# Side-chain changes in a minibinder against a PTS EIIA domain

The target is a PTS EIIA type-1 domain-containing protein from Halolactibacillus.

Target sequence: MISKLFKKENRVIKIKSPVSGRLISIEDVGDKTFASKALGEGVAIIPSKGSVRAPFSGKVLMVANTKHAIGLESEDGIQVIIHIGIDTVKREGEGFNVELKEGVEHVDEGDLLVTFDNETMVKEGVDTTVLLIVTETNGHTLSKILSQGMVEEGESDVSEFIRKKV

Starting binder sequence: QKKEEELERMIEELRKNYPPPFKMTWKVFKKRRKELKDKSPKEFFEEHRNFFGMFDEDFQEKLLEILELMK

A model of the two together, with the target as the first chain:
């Protein structure tokens, strides 16, 4: 019982921002699936630049053929989707570049995952808002999720979980 | 009965071949159950295109076939 109290200080799981930019509420994004939180809670970031970084250390679950989305699983078993822009699947990969080396299954927090041509896309009228969606919590409890403010890729915390009891 | 058995087989194949897309899709189906019933499969796909567009075309084609059979 007392040992449980001393262990609680190390139970916080932090999720870093995948991009630099301005947080908005996920409920305000231009896509009903994500805005309704059908896949889970998440954050939305209007990006200031086109570099997308790993929000935690873990493994790569998927990279969309059109390079606009990537799925990751953290060491704590939390799964996320990083979705770059709205309706960007229609670009068929144009303006996206996967920075992961071929065959890489593991990433460290802050590793560069994907780059995209944010300036060009914005000039073309593309909504480049980046979504980080928690699709699997693995029993951890969401304790904090941000919806406003400025964030730096790979550095700013955007979400926190309380690690489940074992 | 034959339709229901074929549907279950197709769903199980999809689950086995595409585990993460399948799991995520069923979460969306549960949350959007009324839309799934009230809309054509193509309308449903279009309204959720950012979600489905993340997945392989094979998964999307097979899922659409399943939805058509459910109607």
């Amino acid at each position: 019982m007392i040992s449980k109290l001393f262990k609680k200080e190390n139970r916080v799981i932090k999720i870093k921002s995948p991009v630099s930019g301005r947080l908005i509420s996920i409920e305000d994004v231009g896509d009903k699936t994500f805005a309704s939180k059908a896949l889970g809670e998440g954050v939305a970031i209007i990006p200031s630049k086109g570099s997308v970084r790993a929000p935690f250390s873990g493994k790569v679950l998927m990279v969309a053929n059109t390079k606009h989305a990537i799925g990751l699983e953290s060491e704590d078993g939390i799964q996320v989707i990083i979705h770059i822009g709205i309706d960007t699947v229609k670009r068929e990969g144009e303006g996206f570049n996967v920075e992961l080396k071929e065959g890489v299954e593991h990433v460290d927090e802050g590793d560069l995952l994907v780059t995209f041509d944010n300036e060009t896309m914005v000039k073309e009228g593309v909504d480049t808002t980046v979504l980080l969606i928690v699709t699997e919590t693995n029993g951890h409890t969401l304790s904090k999720i941000l919806s406003q403010g400025m964030v730096e890729e790979g550095e700013s915390d955007v979400s926190e979980f309380i690690r489940k009891k074992v | 009965q034959k339709k229901e058995e074929e549907l279950e087989r197709m769903i199980e194949e999809l689950r086995k071949n595409y585990p993460p897309p399948f799991k995520m899709t069923w979460k969306v189906f549960k949350k959007r159950r009324k839309e799934l019933k009230d809309k054509s499969p193509k309308e449903f796909f279009e309204e959720h295109r950012n979600f489905f567009g993340m997945f392989d075309e094979d998964f999307q084609e097979k899922l659409l076939e399943i939805l058509e059979l459910m109607k």

All structures and outcomes here are computed rather than measured, so any effect on binding, however believable, remains a prediction.

1. The mutant P20F/K27M ranks better than the starting binder and becomes the parent sequence. Both changes lie in helix 2. P20 makes no lasting contact, whereas F20 rests against the target's L61, M62, G71 and I81, a largely nonpolar strand surface suited to an aromatic ring. M27 trades the lysine's hydrogen bonds to the backbone of target L39 and T135 for packing against the same residues. The new ring contacts are a plausible source of the gain, although the changes arrive together.

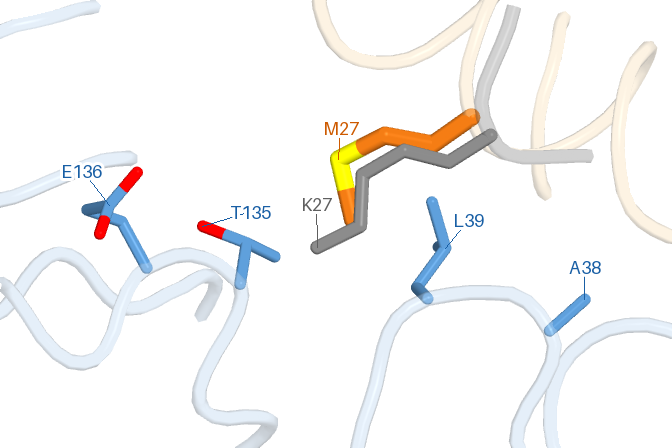
K27M near target L39 and T135, with the old side chain in gray, the new one in orange and target residues in blue. Throughout, dashed lines are the polar contacts of just the one model drawn; a bond that most other predictions lack is treated as absent in the text.

2. With K31V/M54W, the modelled interface deteriorates sharply. In helix 2, the shorter valine only grazes target A38, on which K31 rested. In helix 3, M54 fits against target A69, I81 and H83; tryptophan reaches A64 and H68 but leaves H83. The binder's N50 also loses its packing against target F34 and H83, suggesting that the bulky ring disturbs its neighbours.

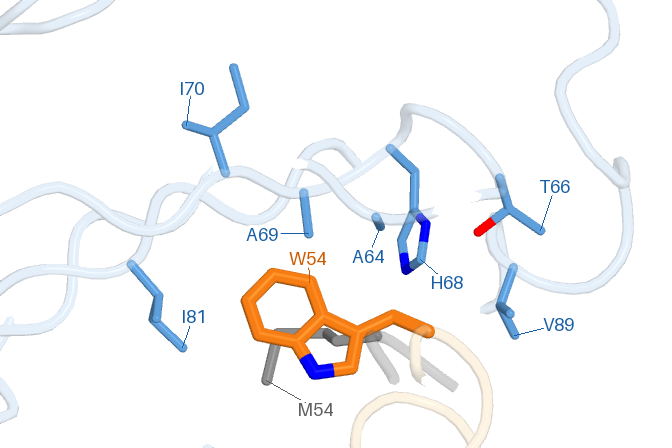
M54W among target A64, H68, A69 and I81.

3. K23R/R49L ranks level with the parent sequence, which is retained. Arginine at 23, in helix 2, preserves the salt bridge to target E136 and hydrogen-bonds to the T135 backbone instead of Q79. Leucine at 49, in helix 3, gives up a salt bridge to target D87, but replaces a like-charge approach to K90 with packing against V89 and K90. These exchanges may offset one another.

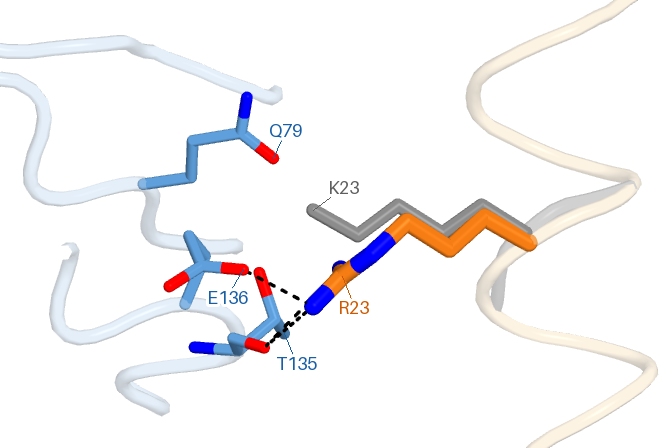
K23R beside target Q79, T135 and E136.

4. The mutant K23I/D56S underperforms in silico. Isoleucine can supply neither the salt bridge to target E136 nor the hydrogen bond to Q79, and finds no stable replacement contact. In the loop after helix 3, serine loses the hydrogen bond from D56 to target N65. Either loss of polar pairing could contribute.

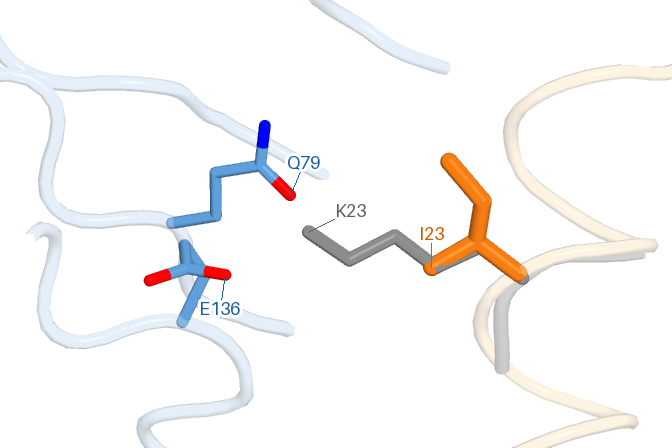
K23I near target Q79 and E136.

5. E47K/G53S, both in helix 3, ranks worse. The charge reversal turns a salt bridge with target K32 into a probably repulsive encounter. Serine adds a hydrogen bond to target H68 and packing against V89, both of which glycine only brushed, but the binder's R49 loses its bridge to target D87. The new contacts apparently fail to compensate.

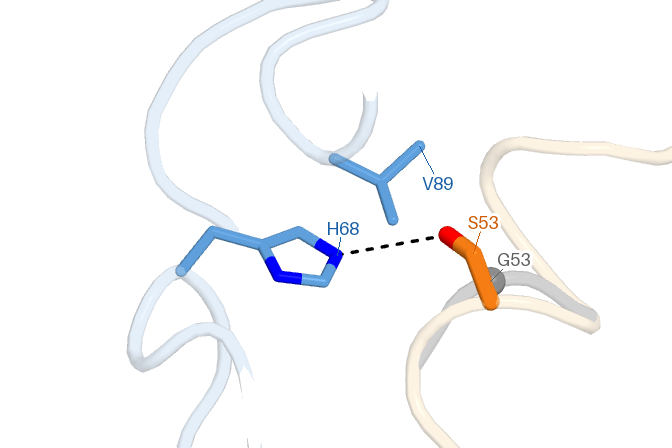
G53S beside target H68 and V89.

6. R49V/F55R ranks far worse, and the mutant cannot be placed reliably on the target. Valine removes the charge that paired with target D87, while arginine replaces the loop phenylalanine lying against target M62. Since leucine was tolerated at 49, a charge facing that nonpolar methionine is the likelier cause, though valine also suits a helix less well.

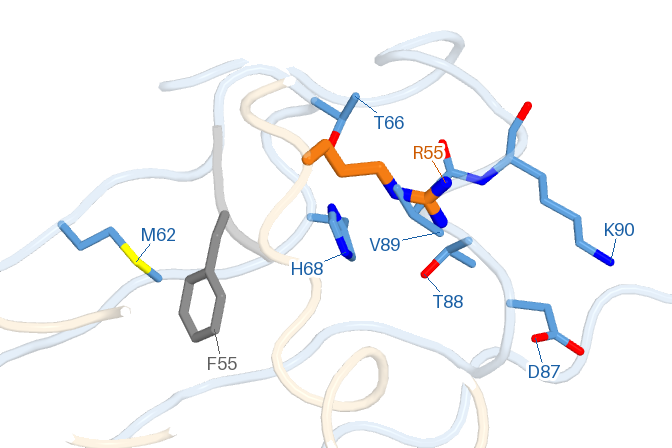
F55R, with the mutant laid onto the parent's pose, shown with target M62, T66 and H68.

7. M27K/F29L leaves the ranking essentially unchanged and is not adopted. The restored lysine hydrogen-bonds to the backbone of target T135, in place of methionine's packing against L39 and T135. Position 29, also in helix 2, has no persistent target contact with either residue. This tolerance suggests that P20F supplied most of the first gain.

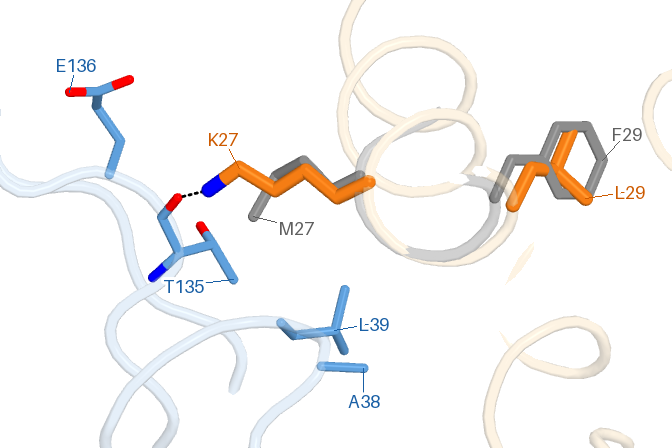
M27K and F29L, with target A38, L39, T135 and E136.

8. For E47D/M54K, the modelled interface deteriorates severely, with no dependable binding pose. Aspartate keeps the charge that paired with target K32 but shortens its reach. Lysine brings a charge to where methionine nestled against target A69, I81 and H83. The cost of burying that charge is a reasonable explanation, although it is not tested alone.

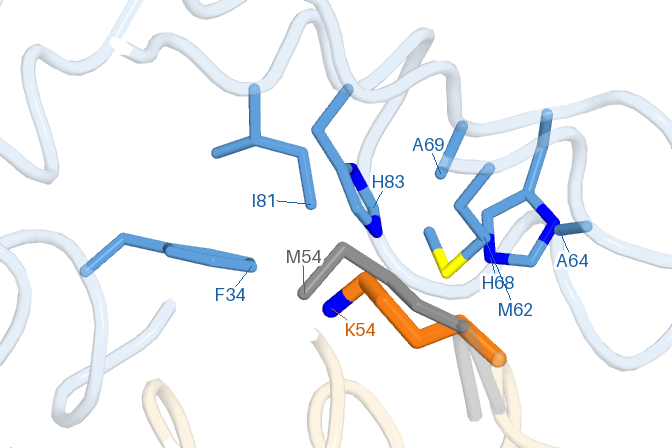
M54K facing target F34, A69, I81 and H83.

9. The mutant K31N/E47Q performs much like the parent sequence, which stays. Asparagine maintains the contact with target A38. Glutamine gives up the salt bridge and only skims target K32 and T33. That bridge therefore seems dispensable, and any harm from E47K may owe more to the added positive charge.

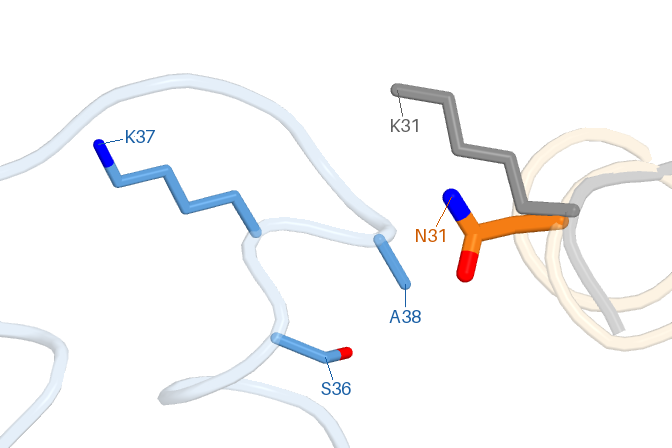
K31N beside target S36, K37 and A38.

10. F29L/R32F outperforms the parent sequence in silico and replaces it. L29 again makes no lasting target contact. At 32, in helix 2, an arginine hydrogen-bonded to target S36 gives way to a ring lying against T33 and S36, which also removes a positive charge from the vicinity of target K32. The binder's V28 gains contact with target T33, while its R49 loses the bridge to D87. R32F is the probable contributor, since F29L brought no evident gain in mutant 7.

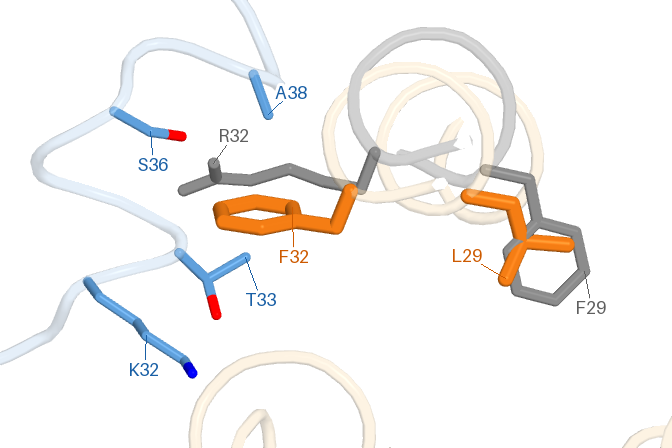
R32F and F29L, with target K32, T33, S36 and A38.

11. M27V/F51Y ranks worse than the new parent sequence. Valine loses methionine's contact with target L39 and scarcely reaches A38. Tyrosine, in helix 3, keeps the phenylalanine's packing against target T33 and L39, but the binder's F32 loses contact with S36. A poorly accommodated hydroxyl or the short, branched valine could be responsible; the contacts do not settle which.

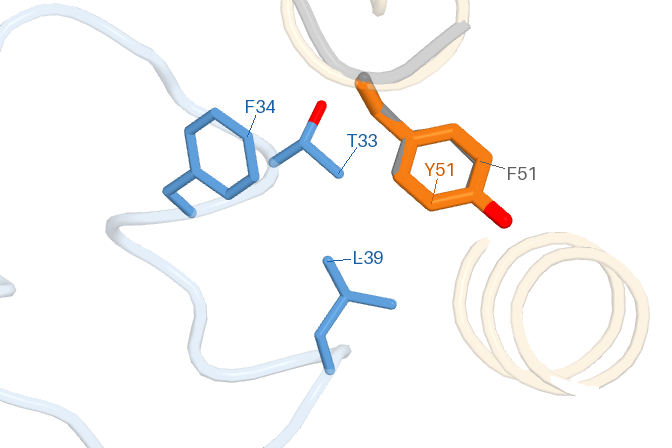
F51Y against target T33, F34 and L39.

12. The modelled interface deteriorates with F20D/E47W. Aspartate abandons all the ring's contacts with target L61, M62, G71, Q79 and I81. Tryptophan lies against target K32 without pairing with its charge, and the bridge from binder E35 to that lysine also disappears. Uncovering the nonpolar patch probably matters, though the weakened pairing at K32 may add to the cost.

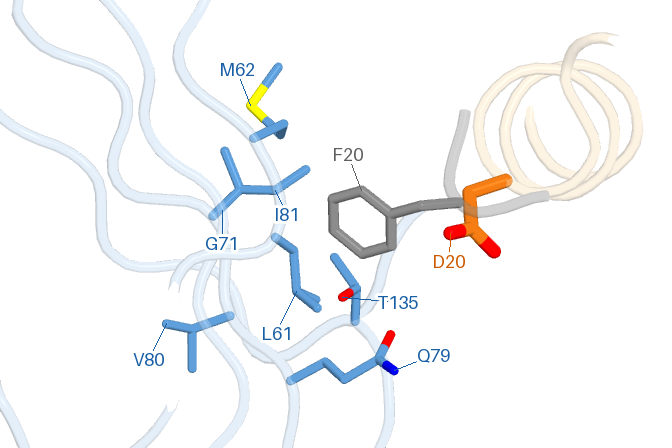
F20D near target L61, M62, G71, Q79 and I81.

13. M24L/G53A makes no appreciable difference to the ranking and is set aside. Leucine, in helix 2, reproduces methionine's packing against target L39, I81 and T135, as befits a nonpolar residue of similar size. Alanine firms up the faint contact with target V89 without evident benefit.

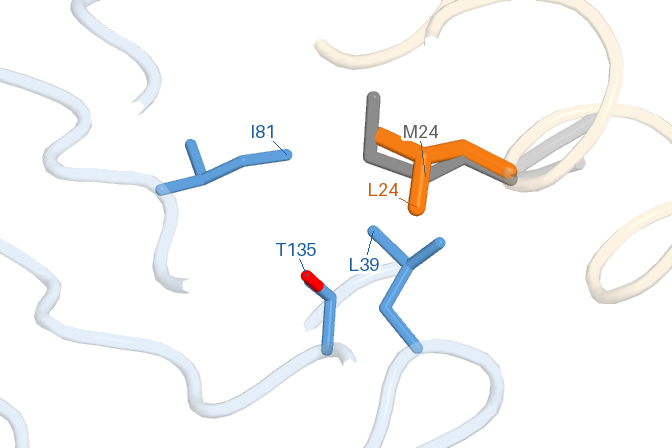
M24L against target L39, I81 and T135.

14. Q1S/M24A also ranks alongside the parent sequence, which is kept. The N-terminal residue has no stable target contact in either form. Alanine loses the packing against target I81 and T135 and only brushes L39. The contacts do not explain why this costs so little, but a large side chain at 24 appears optional.

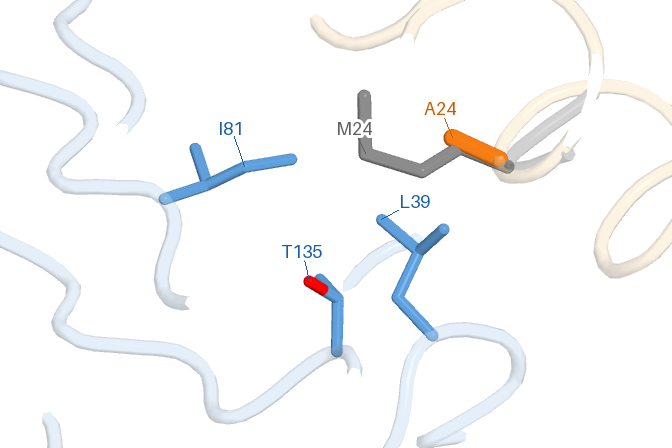
M24A near target L39, I81 and T135.

15. With Q1S/D56P, the ranking holds steady and the parent sequence remains. S1 again contributes no contact. In this parent D56 only grazes target N65, so proline has little to remove. Its tolerance points to K23I as the likelier liability in mutant 4, although D56 was hydrogen-bonded in that earlier parent.

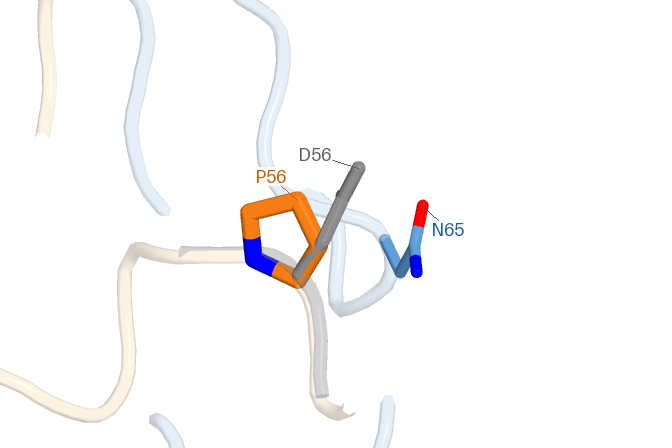
D56P near target N65.

16. The mutant W26M/K62R neither gains nor loses ground and is not carried forward. These binder positions, in helices 2 and 4, make no persistent target contact before or after. Elsewhere, binder R49 regains its bridge to target D87 and D56 its hydrogen bond to N65, suggesting that these links can come and go at little cost.

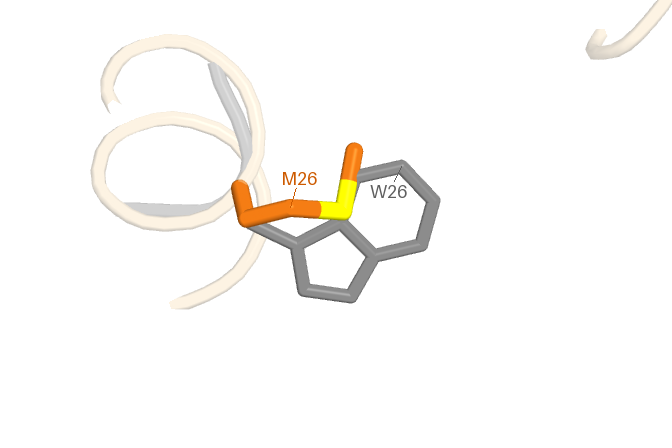
W26M, with no target residue close enough to be drawn.

17. M24V/M27L ranks about the same as the parent sequence. Valine keeps contact with target I81 and T135 but no longer reaches L39, while leucine at 27 continues to cover L39. Both positions evidently accept other aliphatic side chains.

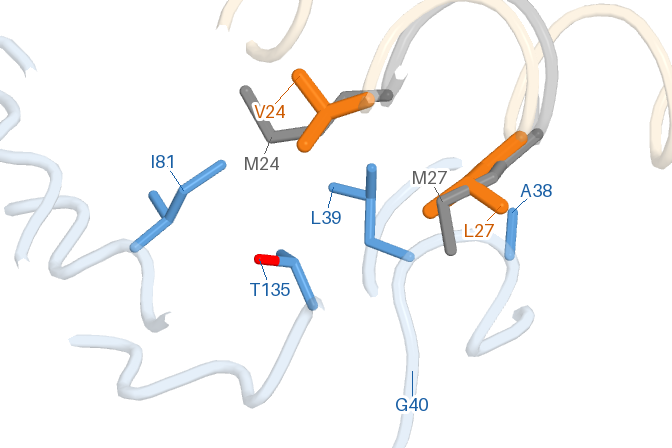
M24V and M27L, with target L39, I81 and T135.

The best design overall is mutant 10, which carries P20F/K27M/F29L/R32F. It ranks far better than the starting binder, and its interface is predicted with confidence.

Final binder sequence: QKKEEELERMIEELRKNYPFPFKMTWMVLKKFRKELKDKSPKEFFEEHRNFFGMFDEDFQEKLLEILELMK

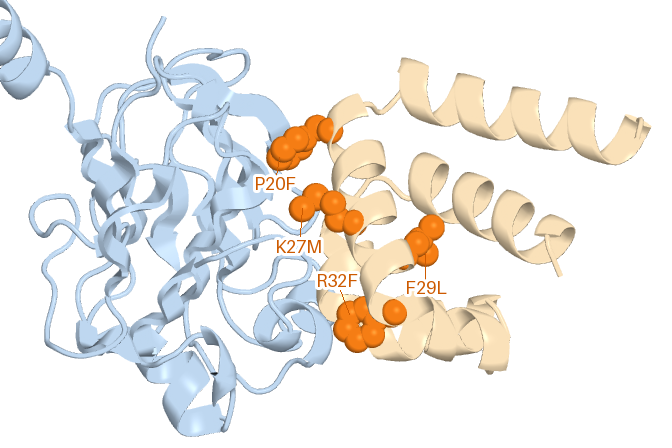
The final complex, with the target in pale blue, the binder in pale orange and side chains that differ from the start as orange spheres.

The predictions favor a binder that covers this target's nonpolar surfaces with well-fitted side chains, although paired changes make individual assignments inferences. Phenylalanine suits binder position 20, over target L61, M62 and I81, and position 32, against T33 and S36. The favored design also keeps F51 against target T33 and L39, F55 against M62, and a flexible M54 against F34, A69, I81 and H83.

Among polar contacts, the predictions favor lysine or arginine at 23, opposite target E136, and an acidic or neutral amide side chain at 47, opposite K32. Binder N50 hydrogen-bonds to target D31, H83 and D87 and appears central, but is never varied. Positions 24, 27, 31, 49 and 56 allow some latitude, and changes at 1, 26, 29 and 62 show little effect. The substitutions to avoid, on these predictions, are charges at 20, 54 or 55, tryptophan at 54, loss of the positive charge at 23, lysine at 47 and, less certainly, tyrosine at 51 or valine at 27.